Antibody Fv designs against the energy transducer TonB from Sphingorhabdus

Target sequence: MAMKPILYTGICAAMLCAAPCSASSAEGSGVASSVEAITADYPVRALREGRQGTVIVQVTVAPDGRPKSCLVSSSSGHADLDRAACTSAMRAGGFPPISAQAGERHYLRKAEFRIEE

Starting Fv, with heavy (H:) and light (L:) chains each numbered sequentially: VH: QVQLVQSGAEVKKPGASVKVSCKASGYTFTGYFISWVRQAPGQGIEWMGWINPEEGDPNYAQKVQGRVTMTTDRSTSTAYMDLRSLRSDDTAVYYCARFTSPGRPGPRSGGNDWVWGQGTTVTVSS VL: DVVMTQSPLSLPVTLGQPASISCRSSQSLQLEPGNNYLNWFQQRPGQSPRRLIYKASNRDSGVPDRFSGSGSGTDFTLKISRVEAEDVGFYYCMQYLLVPYTFGGGTKVEIK

A model of the two together, with the target as the first chain:
């Protein structure tokens, strides 16, 4: 029986695009949160035991881009998947520095843990 | 069928602690999360945190971080919320609520069925 | 924290007439198109809250079809097409996209 995790890869187009990329989201724009998909390591026991689900995590980031903490905002229902999502989100980076006056930011990251077949 | 029954009303002095229980029945206890919220007299509703009974991993609101402990006892299907260093502005009705985590795969779109306990009045007065 | 602002705070309504409650969030609650992380709850006098609407527009099981939710992003509305006596009470919106989950201040619906 072959079980393969499905990985969402989606370093979002927002990182590739537009000339005015350095933005703006920091200065009280307060506009729509967007979620970026991440690839998380599937915990071995979870994969073996068939645990699946989707995790949305909230990473708090200092102005210099350093991730400070991670909270689960939408749980998969399984603690090992939730921890794997936070661990992966904290390591993945993608948190550009901004003005120190902007304060801390929250970033949403989505990890999907799915087993095909 | 699904039922959450909470412990009775409490009257406390400032500086004391309170532990509210929430006994669940009619469903598989470890399959759902328990949220704790409170509602001060004549006020809105404030979320305090949730706990995953499967592994006992709580997630606390920052406002109560450091004063609250949420636990579960799987053998009795009971969730507990212990609030310490009570102040008069902790006077409220405290609710537990079962909910389905939104990221759990399952048959139901949206999946989240919030079922509330009857509430526990905690009064903190000198 | 995401601030949730409801209006009106008090809504006297004549039986059989429509009612409309607004909820506004300080940031978008939409991650995917059509997926807004907003619940509506009803709290009848002396009772625990009950969920009416999830994901902004989906009625919960057993909720009468006179209740409907709409909106996206930062602006949401709960409508009661014809108010009945049993609809008296407080109504709260709640966001569950960001921790801590936060509630609106509530709207009291009463019969005038």
């Amino acid at each position: 029986m072959a079980m393969k995790p499905i990985l969402y890869t989606g370093i979002c187009a927002a990182m590739l695009c537009a000339a005015p990329c350095s933005a703006s989201s920091a200065e009280g724009s307060g506009v729509a949160s967007s979620v970026e998909a991440i690839t998380a390591d599937y915990p071995v026991r979870a994969l073996r035991e068939g645990r699946q689900g989707t995790v949305i995590v909230q990473v708090t980031v200092a102005p210099d881009g350093r991730p400070k903490s991670c909270l689960v905002s939408s749980s998969s229902g399984h603690a090992d998947l939730d921890r794997a999502a936070c661990t992966s989100a904290m390591r993945a980076g993608g948190f550009p520095p901004i003005s120190a006056q902007a304060g801390e930011r929250h970033y949403l990251r989505k990890a999907e843990f799915r087993i095909e077949e | 069928q699904v039922q959450l029954v909470q412990s009775g009303a409490e009257v406390k002095k400032p500086g004391a602690s309170v532990k509210v229980s929430c006994k669940a029945s009619g469903y598989t206890f470890t399959g759902y999360f328990i949220s704790w919220v409170r509602q001060a007299p004549g006020q809105g509703i404030e979320w305090m945190g949730w706990i995953n009974p499967e592994e006992g991993d709580p997630n606390y609101a920052q406002k109560v971080q450091g004063r609250v402990t949420m636990t579960t006892d799987r053998s009795t299907s009971t969730a507990y919320m212990d609030l310490r260093s009570l102040r008069s502005d902790d006077t409220a009705v405290y609710y537990c609520a079962r909910f389905t985590s939104p990221g759990r795969p399952g048959p139901r779109s949206g999946g989240n069925d919030w079922v509330w306990g009857q509430g526990t009045t905690v009064t903190v007065s000198s | 924290d995401v601030v949730m602002t409801q209006s009106p705070l008090s809504l006297p309504v004549t039986l059989g007439q429509p009612a409309s409650i607004s909820c506004r969030s300080s940031q978008s609650l939409q991650l995917e198109p059509g997926n807004n992380y907003l619940n509506w709850f009803q709290q009848r006098p002396g009772q625990s809250p009950r969920r009416l609407i999830y994901k902004a527009s989906n009625r919960d099981s057993g909720v009468p079809d006179r209740f409907s939710g709409s909106g996206s992003g930062t602006d949401f509305t709960l409508k009661i097409s014809r108010v009945e006596a049993e609809d008296v009470g407080f109504y709260y919106c709640m966001q569950y996209l960001l921790v801590p989950y936060t509630f609106g201040g509530g709207t009291k619906v009463e019969i005038k």

All structures and binding effects described here were computed, not measured.

The first mutant combined H:R104Q and L:S28G. H:Arg104 had grazed target Ser75 and Ser76, and L:Ser28 had rested against target Ala32. The predicted result was an improvement, and this became the parent. H:Gln104 lay against target Gly77, L:Gly28 made no lasting contact, and H:Gly103 gained a backbone hydrogen bond to target Ser74. A shorter, neutral side chain may have suited this uncharged loop, though either swap could have been responsible.

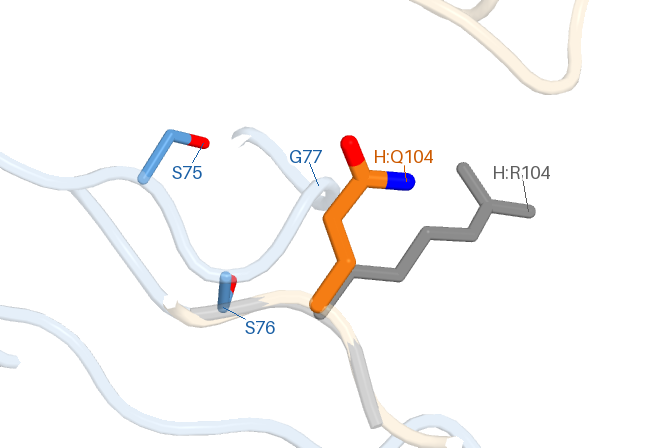
H:R104Q beside target Ser75, Ser76 and Gly77, with the old side chain gray, the new one orange and target residues blue. Here and below, any dashes link polar atoms that lie close in one sampled model; a bond that most other predictions lack is treated as absent in the text.

Next came H:G103S with L:E32G. The backbone of H:Gly103 had hydrogen-bonded to target Thr54, Ser74 and Ser75, while L:Glu32 had formed a salt bridge with target Lys110. In the model, the pair appeared to leave the Fv far worse at binding. No reliable pose emerged, so any explanation was tentative: the swaps removed a charge pair and added a side chain at a close backbone contact.

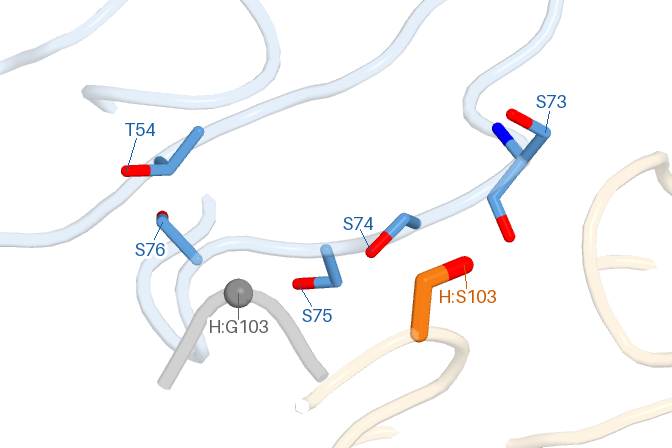
H:G103S laid onto the parent's pose, near target Thr54 and Ser73 to Ser76.

L:Q30L and L:L98F replaced a glutamine with no stable contact and a leucine touching target Gln58 and Leu108. Computed against the parent, the outcome was positive for binding, and both swaps were kept. L:Leu30 reached target Val31, L:Phe98 retained only Leu108, and L:Leu97 picked up target Ile56. Added burial of nonpolar surface was a plausible cause.

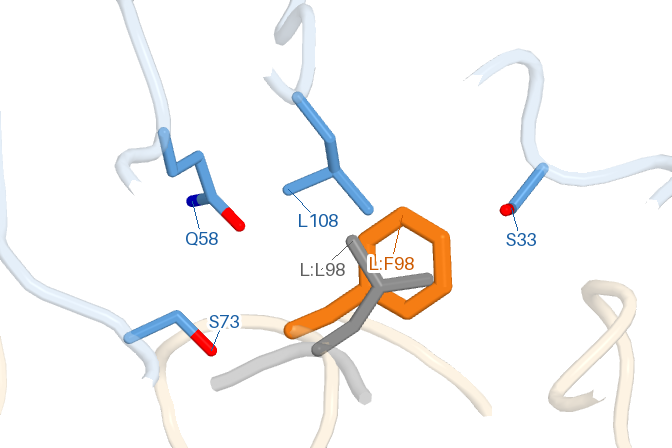
L:L98F with target Ser33, Gln58, Ser73 and Leu108.

H:P102L was paired with L:Y37F. H:Pro102 had brushed target Ser74, and L:Tyr37 had leaned on target Ile56. The prediction was a large setback. L:Phe37 still met Ile56 and H:Leu102 skimmed target Ser74 to Gly77, but the pose moved, and H:Phe33, H:Trp50 and H:Asn52 lost contacts with target Ser75 or Gly77. The proline may have been holding CDR-H3 in shape, although the missing tyrosine hydroxyl could also have mattered.

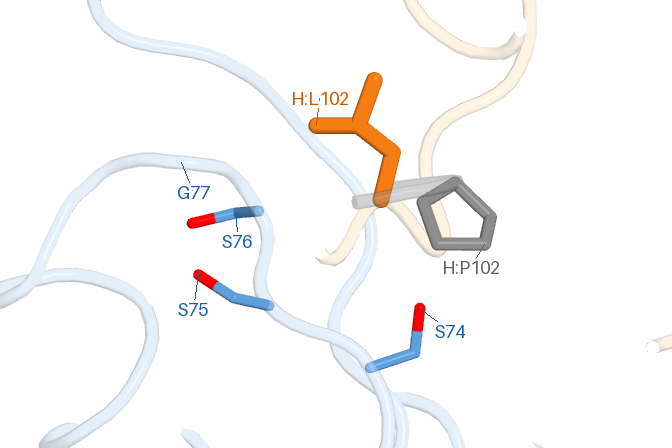
H:P102L alongside target Ser74 to Gly77.

H:E55W and L:L31W introduced two tryptophans. H:Glu55 had touched target His78 and Ala79 and hydrogen-bonded to the Ala79 backbone, while L:Leu31 had sat against target Val35 and Ile56. Modelled binding was worse. H:Trp55 additionally reached target Gly77 but lost the hydrogen bond, and L:Trp31 extended to target Lys110. L:Gly28 gained a bond to target Ser33, but H:Trp50, H:Asn52 and L:Leu30 each gave up a contact, suggesting that the large rings displaced their neighbors.

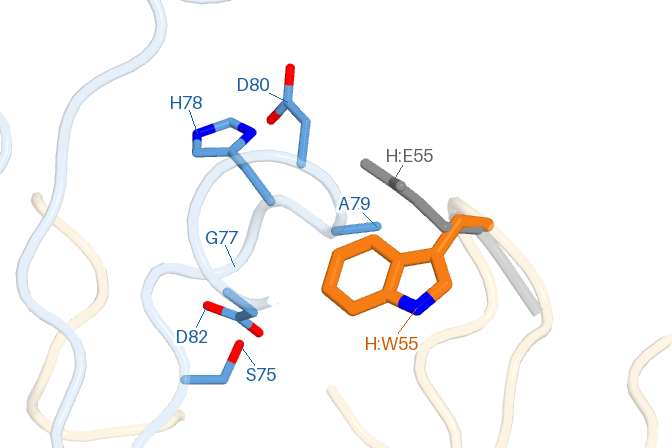
H:E55W with target Ser75, Gly77 to Asp80, and Asp82.

In the H:N52D and L:Y96W mutant, the original asparagine had hydrogen-bonded to the backbone of target Gly77, and the tyrosine had only grazed target Ser73. The computed effect on binding was strongly negative. H:Asp52 made no lasting contact, and L:Trp96 stayed marginal. H:Pro102 and H:Gln104 gained contacts, but light-chain leucines lost their hold on target Val31 and Ile56. Aspartate lacks asparagine's amide hydrogen-bond donor, which may explain the broken bond.

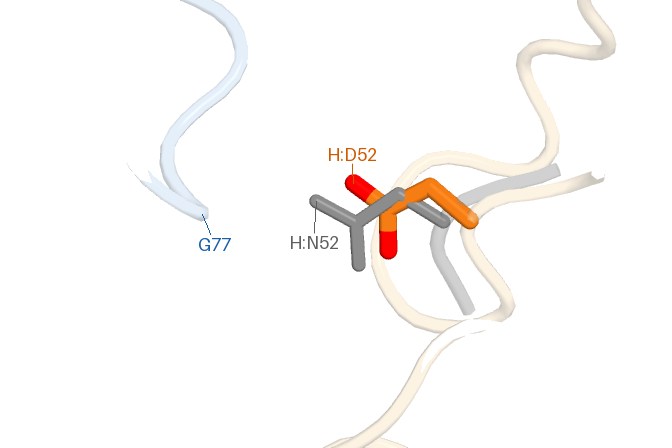
H:N52D near target Gly77.

H:G103S returned, now with L:L31M. The glycine had bonded through its backbone to target Thr54, Ser74 and Ser75, and the leucine had contacted target Val35 and Ile56. This was a large predicted setback. L:Met31 kept both partners and H:Ser103 hydrogen-bonded to all three of the glycine's, yet the pose shifted, separating H:Pro105 from target Gln52 and L:Leu30 from target Val31. Both mutants carrying this serine had fared badly, hinting that the loop needed glycine's small size or flexibility.

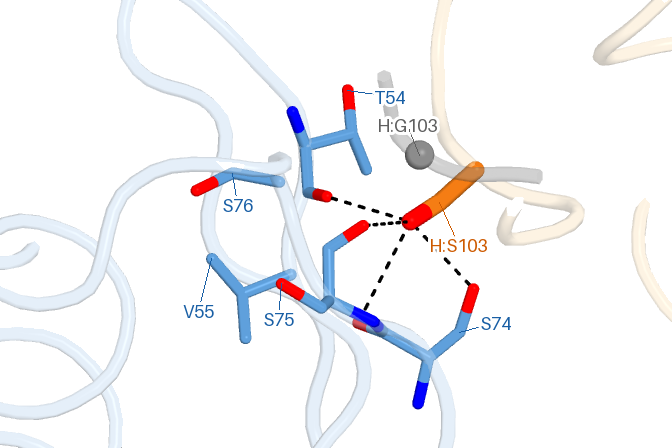
H:G103S among target Thr54, Val55 and Ser74 to Ser76.

L:P33T and L:Y101A altered a proline with no regular contact and a tyrosine hydrogen-bonded to the backbone of target Ser73. The model made this mutant a far poorer binder. Neither new residue engaged the target, and the Fv moved. H:Ser101 and L:Gln27 found new partners, but H:Phe33 lost target Ser75 and Gly77, and H:Trp50 lost target Val72. The tyrosine had probably helped fix the binding orientation.

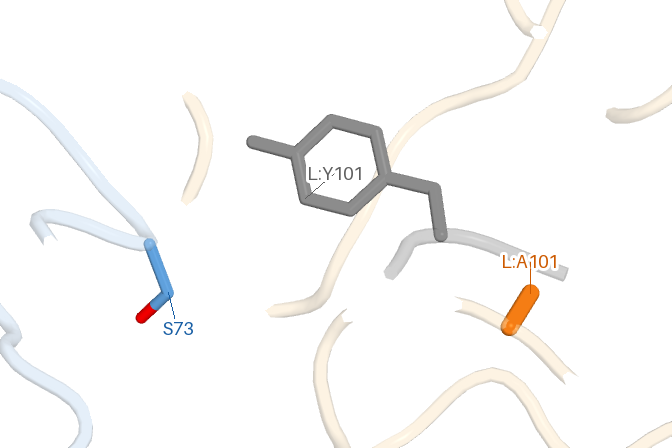
L:Y101A near target Ser73.

L:E32D and L:Y37L shortened the glutamate paired with target Lys110 and replaced the tyrosine resting on target Ile56. Relative to the parent, computed binding improved, and this became the new parent. L:Asp32 preserved the salt bridge, while L:Leu37 had no persistent contact. L:Gly28 and L:Leu30 gained backbone hydrogen bonds to target Ser34, and L:Leu30 also met target Ser33. The smaller side chains may together have let CDR-L1 settle closer to that loop.

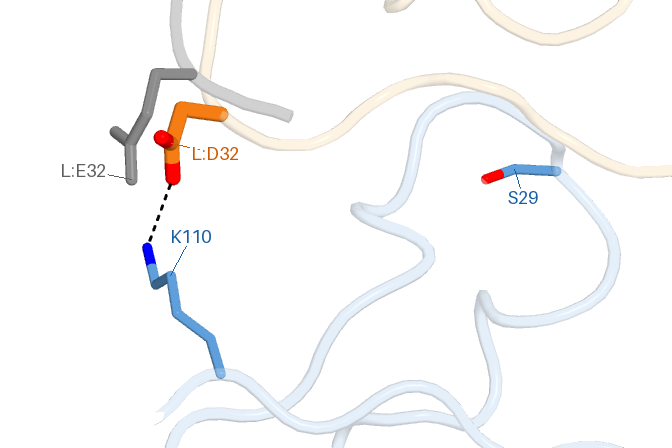
L:E32D with target Ser29 and Lys110.

H:N59G and H:S101M followed. H:Asn59 had hydrogen-bonded to the backbone of target Val72, and H:Ser101 to target Ser74 and the Ser75 backbone. The predicted change was about neutral, so the parent stayed. H:Gly59 lost contact, H:Met101 lay against both serines without bonding, and H:Gly103 lost its bond to Ser74. Packing by the methionine, and by L:Val99 against target Gln58, may have offset these losses.

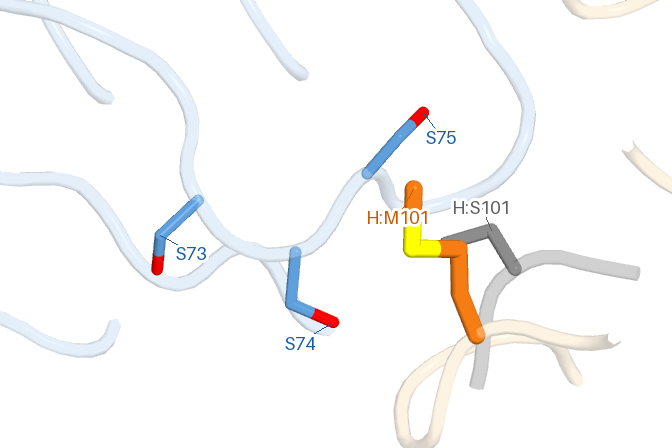
H:S101M beside target Ser73 to Ser75.

H:G103Y came with L:L29F. The glycine backbone had bonded to target Thr54 and Ser74, whereas L:Leu29 had scarcely met target Ser34. Binding appeared far weaker in the model. L:Phe29 remained peripheral. H:Tyr103 spread across target Thr54, Ile56 and Lys110 without the backbone bonds, and L:Leu97 lost Ile56. As with serine, a side chain here seemed to disturb a close fit.

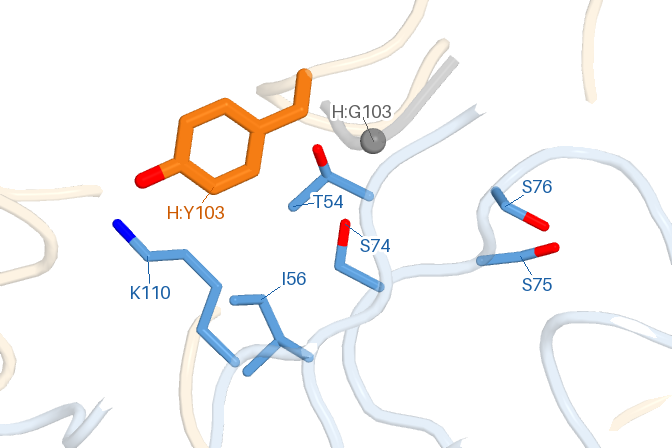
H:G103Y with target Thr54, Ile56, Ser74 to Ser76, and Lys110.

L:L31F was combined with the reversion L:F98L. L:Leu31 had contacted target Val35 and Ile56 and made a backbone bond to target Ser33, and L:Phe98 had touched target Leu108. The computed outcome was sharply negative. L:Leu98 kept Leu108, but L:Phe31 traded Ser33 and Val35 for target Thr54 and Lys110. Despite some gains elsewhere, H:Ser101 and H:Gly103 lost their bonds to target Ser74. Leucine's branched shape may have fitted L:31 best, since tryptophan and methionine had also appeared in poorer mutants, though never alone.

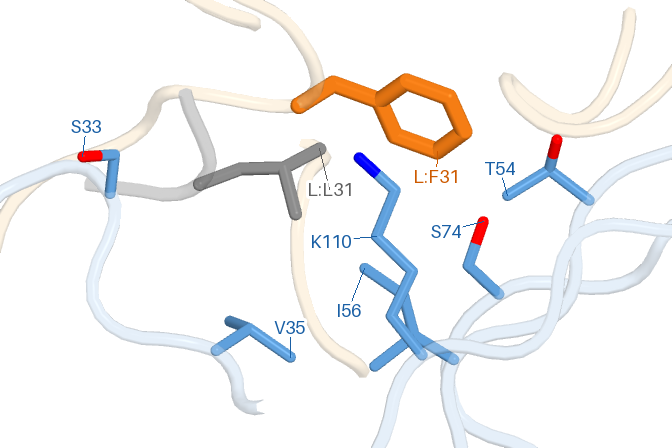
L:L31F with target Ser33, Val35, Thr54, Ile56, Ser74 and Lys110.

H:S101Y and L:Y96T replaced the serine hydrogen-bonded to target Ser74 and Ser75 and the tyrosine at the fringe of target Ser73. The prediction was a major setback. H:Tyr101 lay against target Ser75 and Gly77 without hydrogen bonds, and L:Thr96 remained marginal. Lost bonds alone were an unconvincing explanation, because the methionine mutant had lost them too. The rigid ring may have fitted poorly, or L:Tyr96 may have supported the loops from behind.

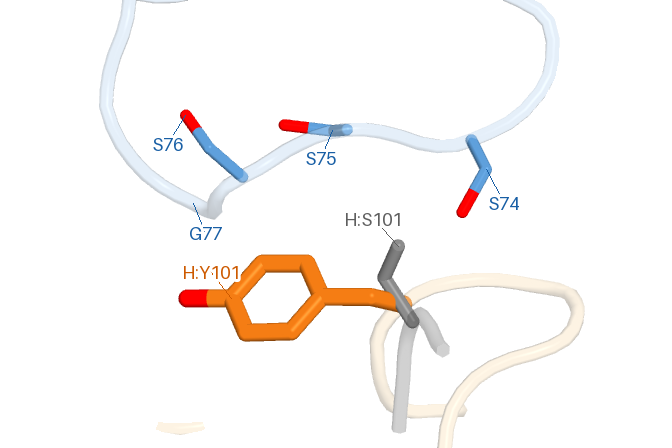
H:S101Y beside target Ser74 to Gly77.

H:E55S and L:Y101S removed the glutamate's contacts with target His78 and Ala79 and the tyrosine's bond to the target Ser73 backbone. The modelled Fv bound far less well. Neither serine held the target, the pose shifted, and H:Phe33 and H:Trp50 lost the same contacts as in the L:Y101A mutant. That repetition pointed to the tyrosine as an anchor, without clearing H:E55S.

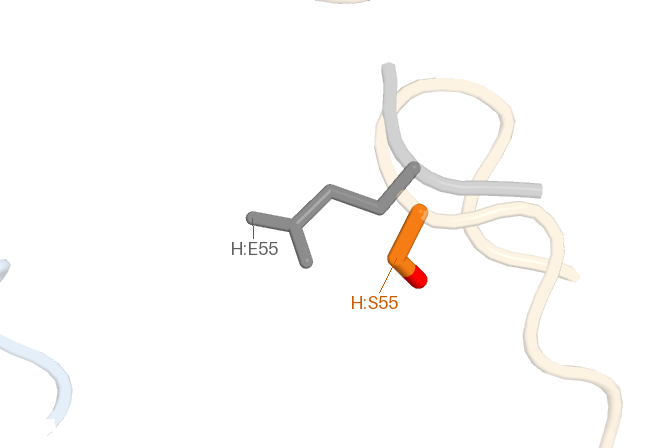
H:E55S, with the parent laid onto the new pose and no target residue close enough to draw.

The best design was the parent established by L:E32D and L:Y37L, which also carried H:R104Q, L:S28G, L:Q30L and L:L98F. It was predicted to bind far better than the start, with a confidently modelled interface.

Final sequences: VH: QVQLVQSGAEVKKPGASVKVSCKASGYTFTGYFISWVRQAPGQGIEWMGWINPEEGDPNYAQKVQGRVTMTTDRSTSTAYMDLRSLRSDDTAVYYCARFTSPGQPGPRSGGNDWVWGQGTTVTVSS VL: DVVMTQSPLSLPVTLGQPASISCRSSQGLLLDPGNNLLNWFQQRPGQSPRRLIYKASNRDSGVPDRFSGSGSGTDFTLKISRVEAEDVGFYYCMQYLFVPYTFGGGTKVEIK

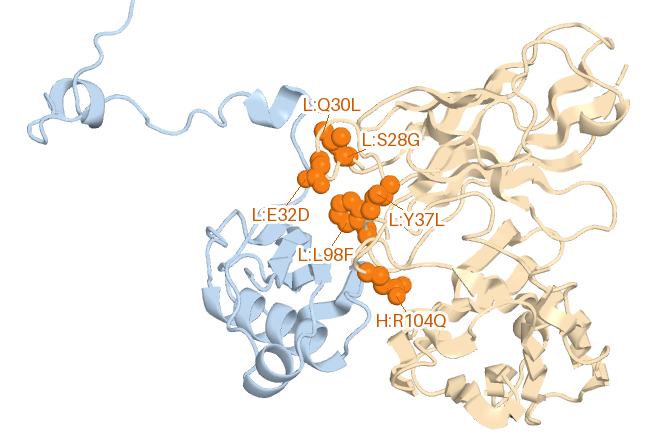
The whole final complex, with the target pale blue, the Fv pale orange and side chains that differ from the start as orange spheres.

Overall, the predictions favored a binder that met the target's Val72 to Ala79 stretch closely, largely through backbone hydrogen bonds. That meant glycine at H:103, the tyrosine hydroxyl at L:101, an amide at H:52 and glutamate at H:55, with aromatic H:Phe33 and H:Trp50 alongside. H:Ser101 and H:Asn59 were replaceable together by methionine and glycine, without predicted gain.

On the light chain, the predictions favored leucines at L:30, L:31 and L:97, with L:Phe98, to cover target Val31, Val35, Ile56 and Leu108, and L:Val99 against target Leu71. An acidic L:32 paired with target Lys110, and L:37 did not need a ring. They argued against any side chain at H:103, aromatics at L:31, small residues at L:101, and probably replacing H:Pro102 or L:Tyr96. Because every mutant carried two swaps, these preferences remained inferences, best supported where a pattern recurred.